# Nanobody substitutions against an HTH arsR-type domain-containing protein

Target, a bacterial HTH arsR-type domain-containing protein: MDALAIFKALSNPTRLQIMEWLKYPSRFFDENSYTQQGLGFGVGICVGDIQRRSGLAQSVISAYLQAMKEAGLLESERIGKGTYYRRNEAVIDEFRKFISDDL

Starting nanobody and first baseline, numbered sequentially: QVQLQESGGGLVQAGGSLRLSCAASGTKVSKNEVGWYRQAPGKEREFVAAIFVLGSTDYADSVKGRFTISRDNAKNTVYLQMNSLKPEDTAVYYCAVDEGGRYDPDEYDYWGQGTQVTVSS

Predicted complex (target, then binder):
């Protein structure tokens, strides 16, 4: 867990909101297309759905998601033609403990 | 004791605008999900908009592009800016707070008394 990388990755309103969306995916995304593919939200949310909700350019969202993954906050998985992002709960829990115990 | 006080309702002509306010006490709007719901006579209460802890927002399809939820953390107040109002927006509007962080959008812990919005044609 690299705390400075995490702080840098979260120092942006949209990247914070991405964390919130991925915490409660059924509030922010339509599960129908996922279940039609035999998937659930457990695999993560595809880049296209994240981009559409953000209203930002695809290149901006791709860069944001990559930075959050490099910080360890997100994991990604390629399924078919899509890339799916989900929260890395182990790293997020380590960061919570870092805040509580060391900061 | 959490208290929510709505204001800003009234009578407005179609195409007009109103801004509703929800002043909170006993809870922080910055730390909780805050939503707006509305209920027209003879209908079930329906979701309008919500703002989440980290600033995400959600809107009912019927209001997207016309309504904007926002908050002012210093004033502990949530706003609903309603533009391009239509007669079908006529309802009592309720502010609600969910302190539990639950997945169920129909379960809010605290509700305001409501403010009447009437849109005339």
């Amino acid at each position: 867990m690299d705390a400075l990388a995490i702080f840098k990755a979260l120092s942006n309103p949209t990247r914070l909101q991405i964390m919130e969306w991925l915490k409660y995916p059924s509030r922010f995304f339509d599960e129908n297309s996922y279940t039609q593919q035999g998937l659930g939200f457990g695999v993560g949310i595809c880049v296209g759905d994240i981009q559409r909700r953000s209203g930002l350019a695809q290149s901006v969202i791709s860069a944001y998601l990559q930075a959050m993954k490099e910080a360890g906050l997100l994991e990604s998985e390629r399924i078919g033609k899509g890339t799916y992002y989900r929260r890395n709960e182990a790293v997020i829990d380590e960061f919570r403990k870092f805040i509580s115990d060391d900061l | 004791q959490v208290q929510l006080q709505e204001s800003g309702g009234g009578l407005v002509q179609a195409g007009g605008s109103l801004r509703l306010s929800c002043a909170a006490s006993g809870t922080k709007v910055s730390k909780n999900e805050v939503g707006w719901y509305r209920q027209a006579p003879g209908k079930e209460r329906e979701f309008v908009a919500a703002i989440f802890v980290l600033g995400s927002t959600d809107y009912a399809d019927s209001v997207k592009g016309r309504f904007t939820i926002s908050r002012d953390n210093a004033k502990n107040t949530v706003y609903l800016q309603m533009n391009s109002l239509k007669p079908e927006d006529t309802a009592v509007y309720y502010c609600a707070v969910d302190e539990g962080g639950r997945y169920d959008p129909d379960e809010y812990d605290y509700w305001g008394q409501g403010t009447q919005v009437t849109v005339s044609s």

All structures and binding outcomes were predicted computationally, and none was measured.

## 1. F52Q and P105Q

The binder's F52 (CDR2) packed against target E20, R27 and F28, and its P105 (CDR3) against R27. Swapped into the baseline, F52Q and P105Q severely impaired predicted binding. No reliable pose emerged. Flexible, polar glutamines probably replaced the two rings poorly.

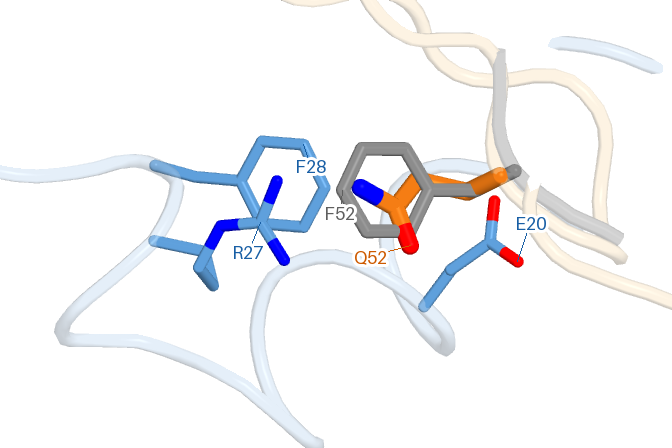
F52Q on the baseline pose near target E20, R27 and F28, with the old side chain gray, the new orange and target residues blue. The close-ups each come from a single predicted structure, whose polar contacts are dashed; the text goes by what most predictions agree on, which may be fewer bonds.

## 2. L54V and G55L

In CDR2, L54 rested against target L16 and E20. Its backbone hydrogen-bonded to E20, and that of G55 to Q17 and E20. The effect of L54V with G55L was to reduce predicted binding. The complex could not be modelled confidently. Valine may have fallen short of L16, or leucine crowded the turn.

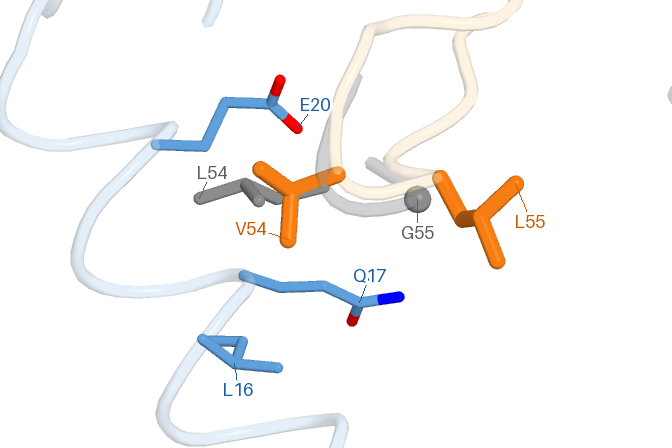
L54V and G55L near target L16, Q17 and E20.

## 3. V53R and L54N

The CDR2 residues V53 and L54 both made backbone hydrogen bonds to target E20, with L54 also packing there and on L16. Introduced together, V53R and L54N produced a large predicted loss in binding. The pose was uncertain, but exchanging two hydrophobic residues for polar ones plausibly undermined the loop's fit.

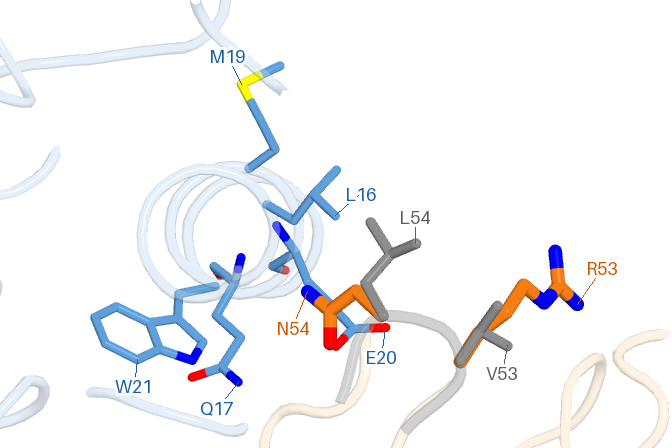
V53R and L54N on the baseline pose, near target L16, Q17, E20 and W21.

## 4. F52S and G101I

F52 lay against target E20, R27 and F28, while G101 (CDR3) grazed Y24. With F52S and G101I included, the binder was predicted to underperform the baseline by far. It found no dependable pose. Both variants lacking F52 had fared badly, suggesting a need for its ring, although neither isolated it.

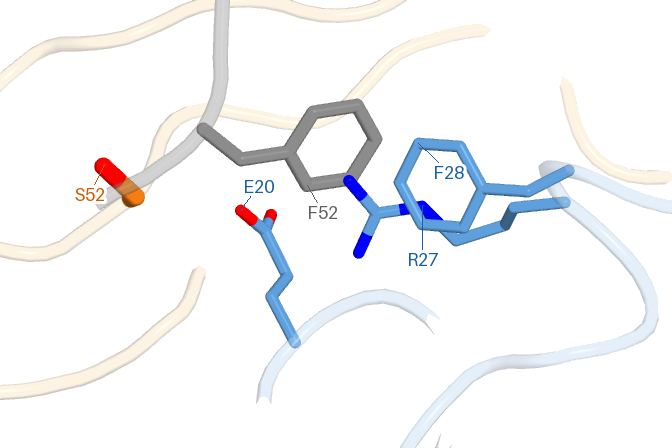
F52S near target E20, R27 and F28.

## 5. S56T and P105G

S56 (CDR2) hydrogen-bonded to target E20 and W21 and packed against E20 and F28, while P105 contacted R27. On the modelled evidence, S56T with P105G was a major loss for binding. No convincing pose resulted. Threonine's extra methyl may have crowded a tight site, or glycine loosened CDR3.

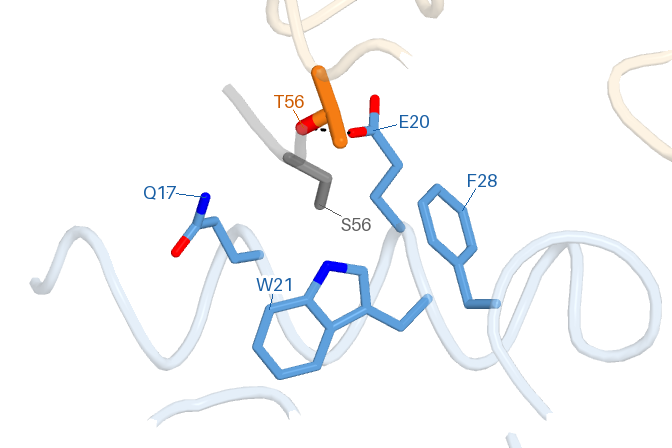
S56T near target Q17, E20, W21 and F28.

## 6. A50Q

A50 (CDR2) made only glancing contact with target R27. Placed in the baseline, A50Q impaired predicted binding. The variant could not be positioned reliably, perhaps because there was little room for a longer side chain. The starting design remained the baseline.

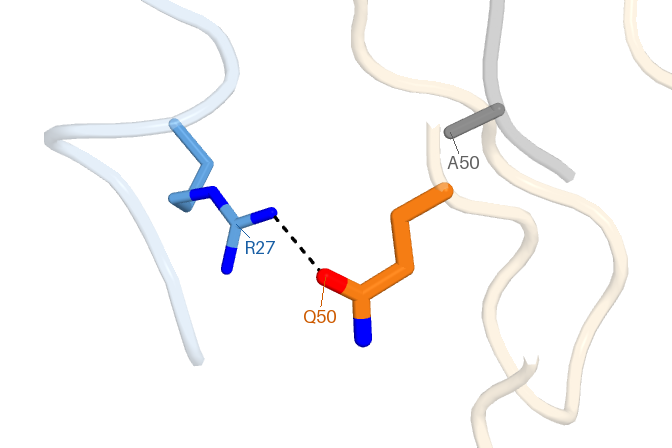
A50Q near target R27.

## 7. V53P and P105R

V53 bonded to target E20 through its backbone, and P105 packed against target R27. Relative to the baseline, V53P with P105R improved predicted binding, and both were carried forward.

P53, which has no backbone NH to donate, only brushed E20, and the binder's G55 also lost its bond to E20. R105 packed against R27 despite their like charges. These contacts did not explain the gain, though proline may have stiffened CDR2 in a favorable shape.

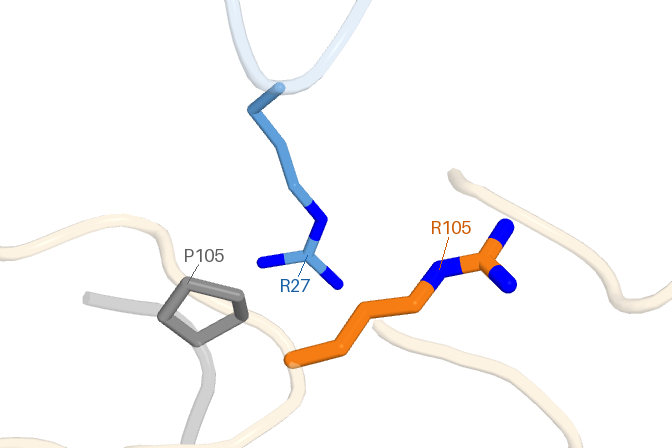
P105R near target R27.

## 8. Y103G

In the new baseline, Y103 (CDR3) hydrogen-bonded to target E20 and packed against Y24 and F28. Introducing Y103G produced a predicted gain in binding, and this variant became the baseline.

G103 formed a backbone hydrogen bond to target R27. In CDR2, F52 gained packing against Y24, L54 packed against L16, and G55 recovered its bond to E20. Removing the ring apparently let both loops settle better, outweighing its own contacts.

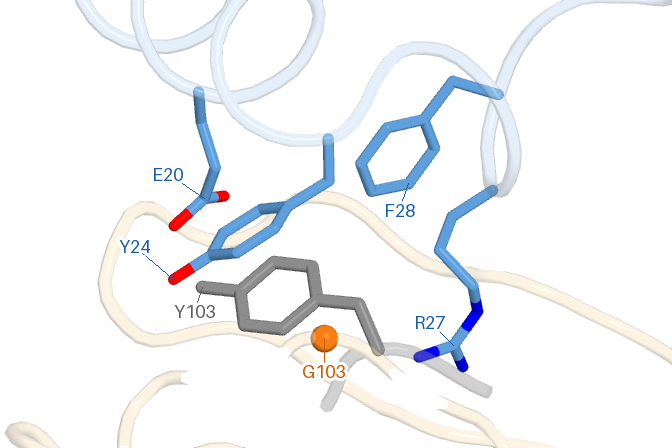
Y103G near target E20, Y24, R27 and F28.

## 9. S56R and G103R

S56 sat against target E20, W21 and F28, and the G103 backbone bonded to R27. Carrying S56R and G103R, the binder was expected to bind far more weakly than the baseline. No credible pose was obtained. Two long cationic side chains probably crowded the interface and may have been repelled by target R27.

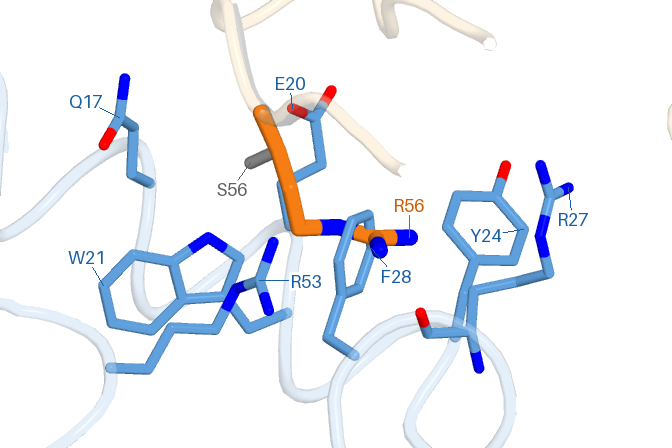
S56R on the baseline pose, near target E20, W21, R27 and F28.

## 10. E33D and G103D

E33 (CDR1) formed a salt bridge with target R27, which also bonded to the G103 backbone. Judged by the prediction, E33D with G103D was a loss for binding.

D33 gave up the salt bridge and only skimmed target Y24. D103 packed against Y24 and S26, hydrogen-bonding to S26 and to the backbones of S26 and R27. These additions may not have compensated for an acid at 33 too short to reach R27.

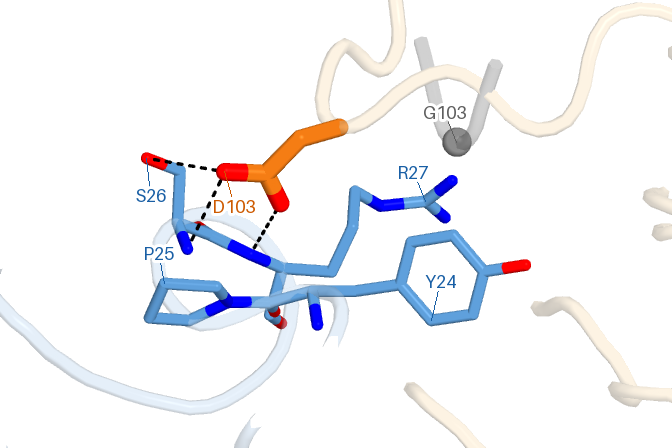
G103D near target Y24, S26 and R27.

## 11. D106N

D106 (CDR3) had no persistent contact with the target. Swapped into the baseline, D106N did not appreciably alter predicted binding and was not retained. N106 likewise stayed clear of the target, so the charge here seemed to matter little.

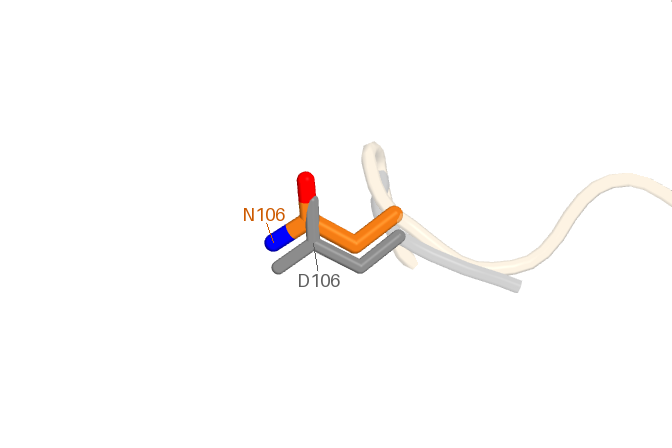
D106N, with no target residue close enough to be drawn.

## 12. D58K and G101P

In the baseline, D58 (CDR2) formed a second salt bridge with target R27, and the G101 backbone hydrogen-bonded to Y24. The effect of D58K with G101P was a sharp reduction in predicted binding.

K58 packed against R27 and bonded to its backbone, while P101 had no lasting contact. The binder's D98 acquired a salt bridge to R27, and R105 lost contact with that arginine. Charge reversal and a constrained CDR3 could each have driven this rearrangement.

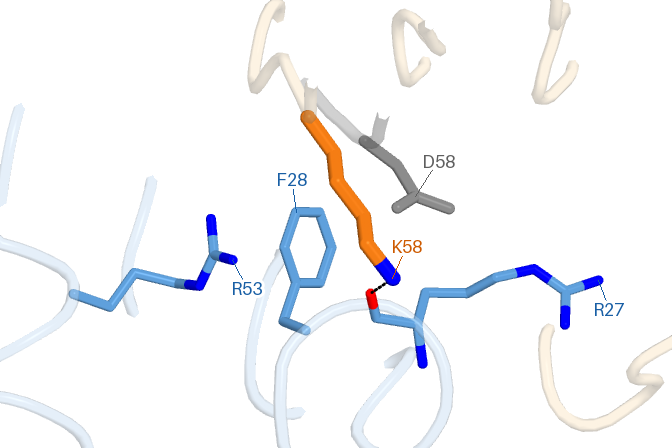
D58K near target R27, F28 and R53.

## 13. G103Y and R105Y

Both G103 and R105 engaged target R27, by a backbone bond and by packing respectively. Introduced into the baseline, G103Y and R105Y produced a loss in predicted binding. Y103 made no stable contact, and Y105 scarcely reached R27. Relieving the like-charge pairing apparently did not offset the lost contacts.

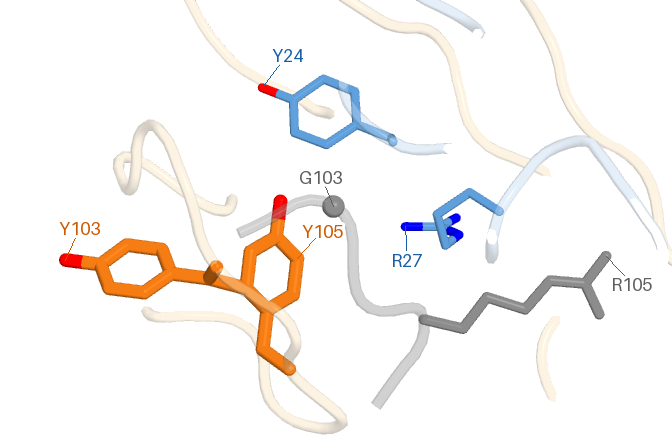
G103Y and R105Y near target Y24 and R27, with the baseline binder laid onto the new pose.

## 14. K31A and S56A

K31 (CDR1) made no sustained target contact, whereas S56 hydrogen-bonded to target E20 and W21 and packed against E20 and F28. With K31A and S56A included, the binder was predicted to outbind the baseline, and both were kept.

A31 remained out of contact. A56 lost the hydroxyl's bonds but kept the packing and the backbone bond to E20, adding another to target Q17. Small size may have mattered more than polarity here, although a contribution from K31A could not be excluded.

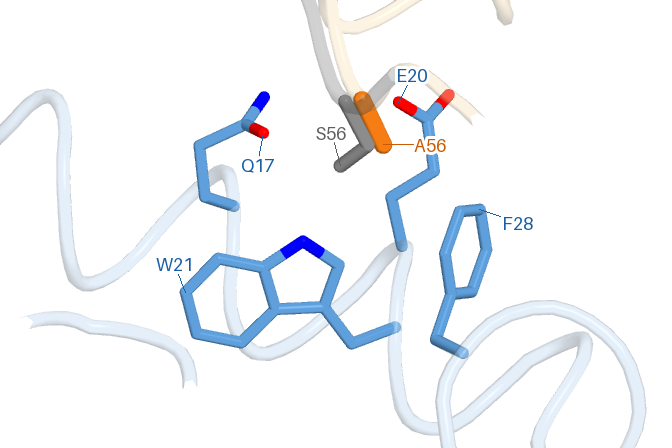
S56A near target Q17, E20, W21 and F28.

## 15. G55S and G103W

G55 and G103 made backbone hydrogen bonds to target E20 and R27, respectively. In the modelled comparison, G55S with G103W was a setback for binding.

Both bonds survived, and W103 packed against target E20, K23 and Y24. However, the binder's F52 lost its packing on E20 and Y24, and A56 its bond to Q17. The indole probably competed with F52 for the same surface, though serine may also have disturbed CDR2.

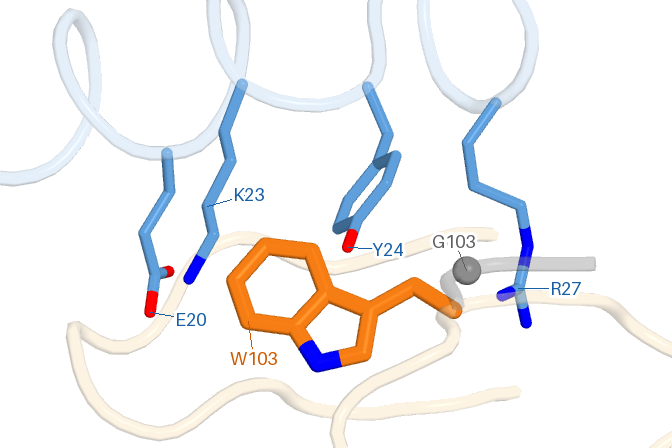
G103W near target E20, K23, Y24 and R27.

## 16. P53V

P53 touched target E20 only lightly. Swapped into the baseline, the reversion P53V impaired predicted binding. V53 restored the backbone bond to E20, but the binder's A56 lost its bond to target Q17. This single substitution supported the inference that proline helped by shaping the loop.

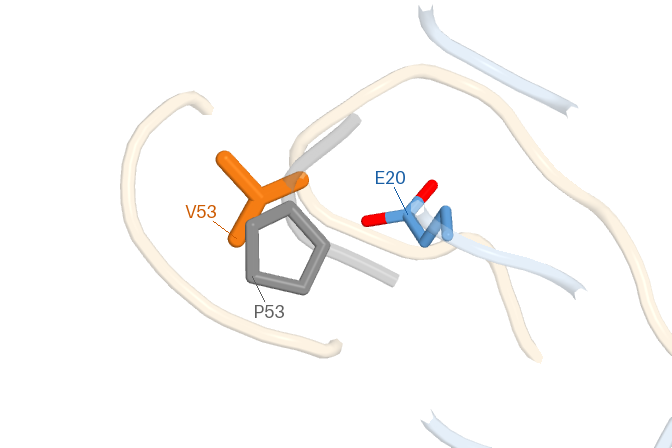
P53V near target E20.

## 17. G55T

G55 bonded to target E20 through its backbone. Relative to the baseline, G55T reduced predicted binding. T55 kept that bond and added backbone and side-chain bonds to target Q17, while the binder's A56 lost its own. As leucine and serine had also appeared in weaker variants, the turn probably needed glycine's conformational freedom.

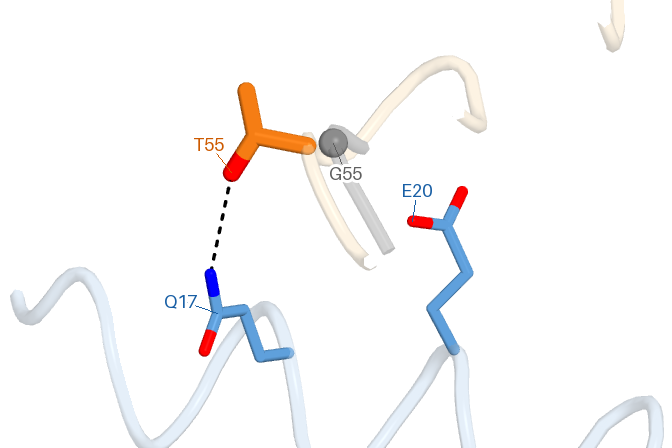
G55T near target Q17 and E20.

## The best design and what the target favors

The best design was variant 14, carrying K31A, V53P, S56A, Y103G and P105R: QVQLQESGGGLVQAGGSLRLSCAASGTKVSANEVGWYRQAPGKEREFVAAIFPLGATDYADSVKGRFTISRDNAKNTVYLQMNSLKPEDTAVYYCAVDEGGRGDRDEYDYWGQGTQVTVSS

It was predicted to bind far better than the starting nanobody, with moderate confidence in the modelled interface.

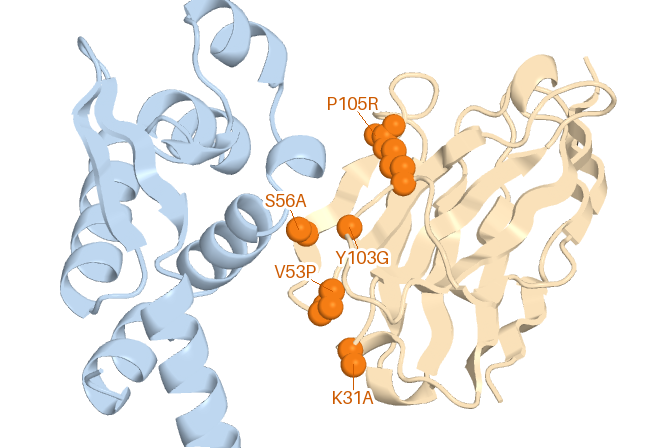
The final complex, with the target pale blue, the binder pale orange and the substituted side chains as orange spheres.

The predictions favored a compact CDR2 whose backbone at positions 54 to 57 hydrogen-bonded to the target's helical residues Q17, E20 and R53. The preferred side chains were aromatic F52 against target E20, Y24, R27 and F28, hydrophobic L54 against L16, rigid P53, and small residues at 50, 55 and 56. Target R27 was best met by the binder's acids E33 and D58, the backbone of G103 and packing from R105, while the G101 backbone held the target's loop residue Y24. Of these preferences, only those at 50, 53, 55 and 103 were supported by single substitutions.

The predictions argued against bulk at 50, 55, 56 or 103, polar replacements for F52 or L54, and shortening or reversing the acids facing R27. Extra contacts from a new side chain were a poor guide when neighboring residues lost theirs.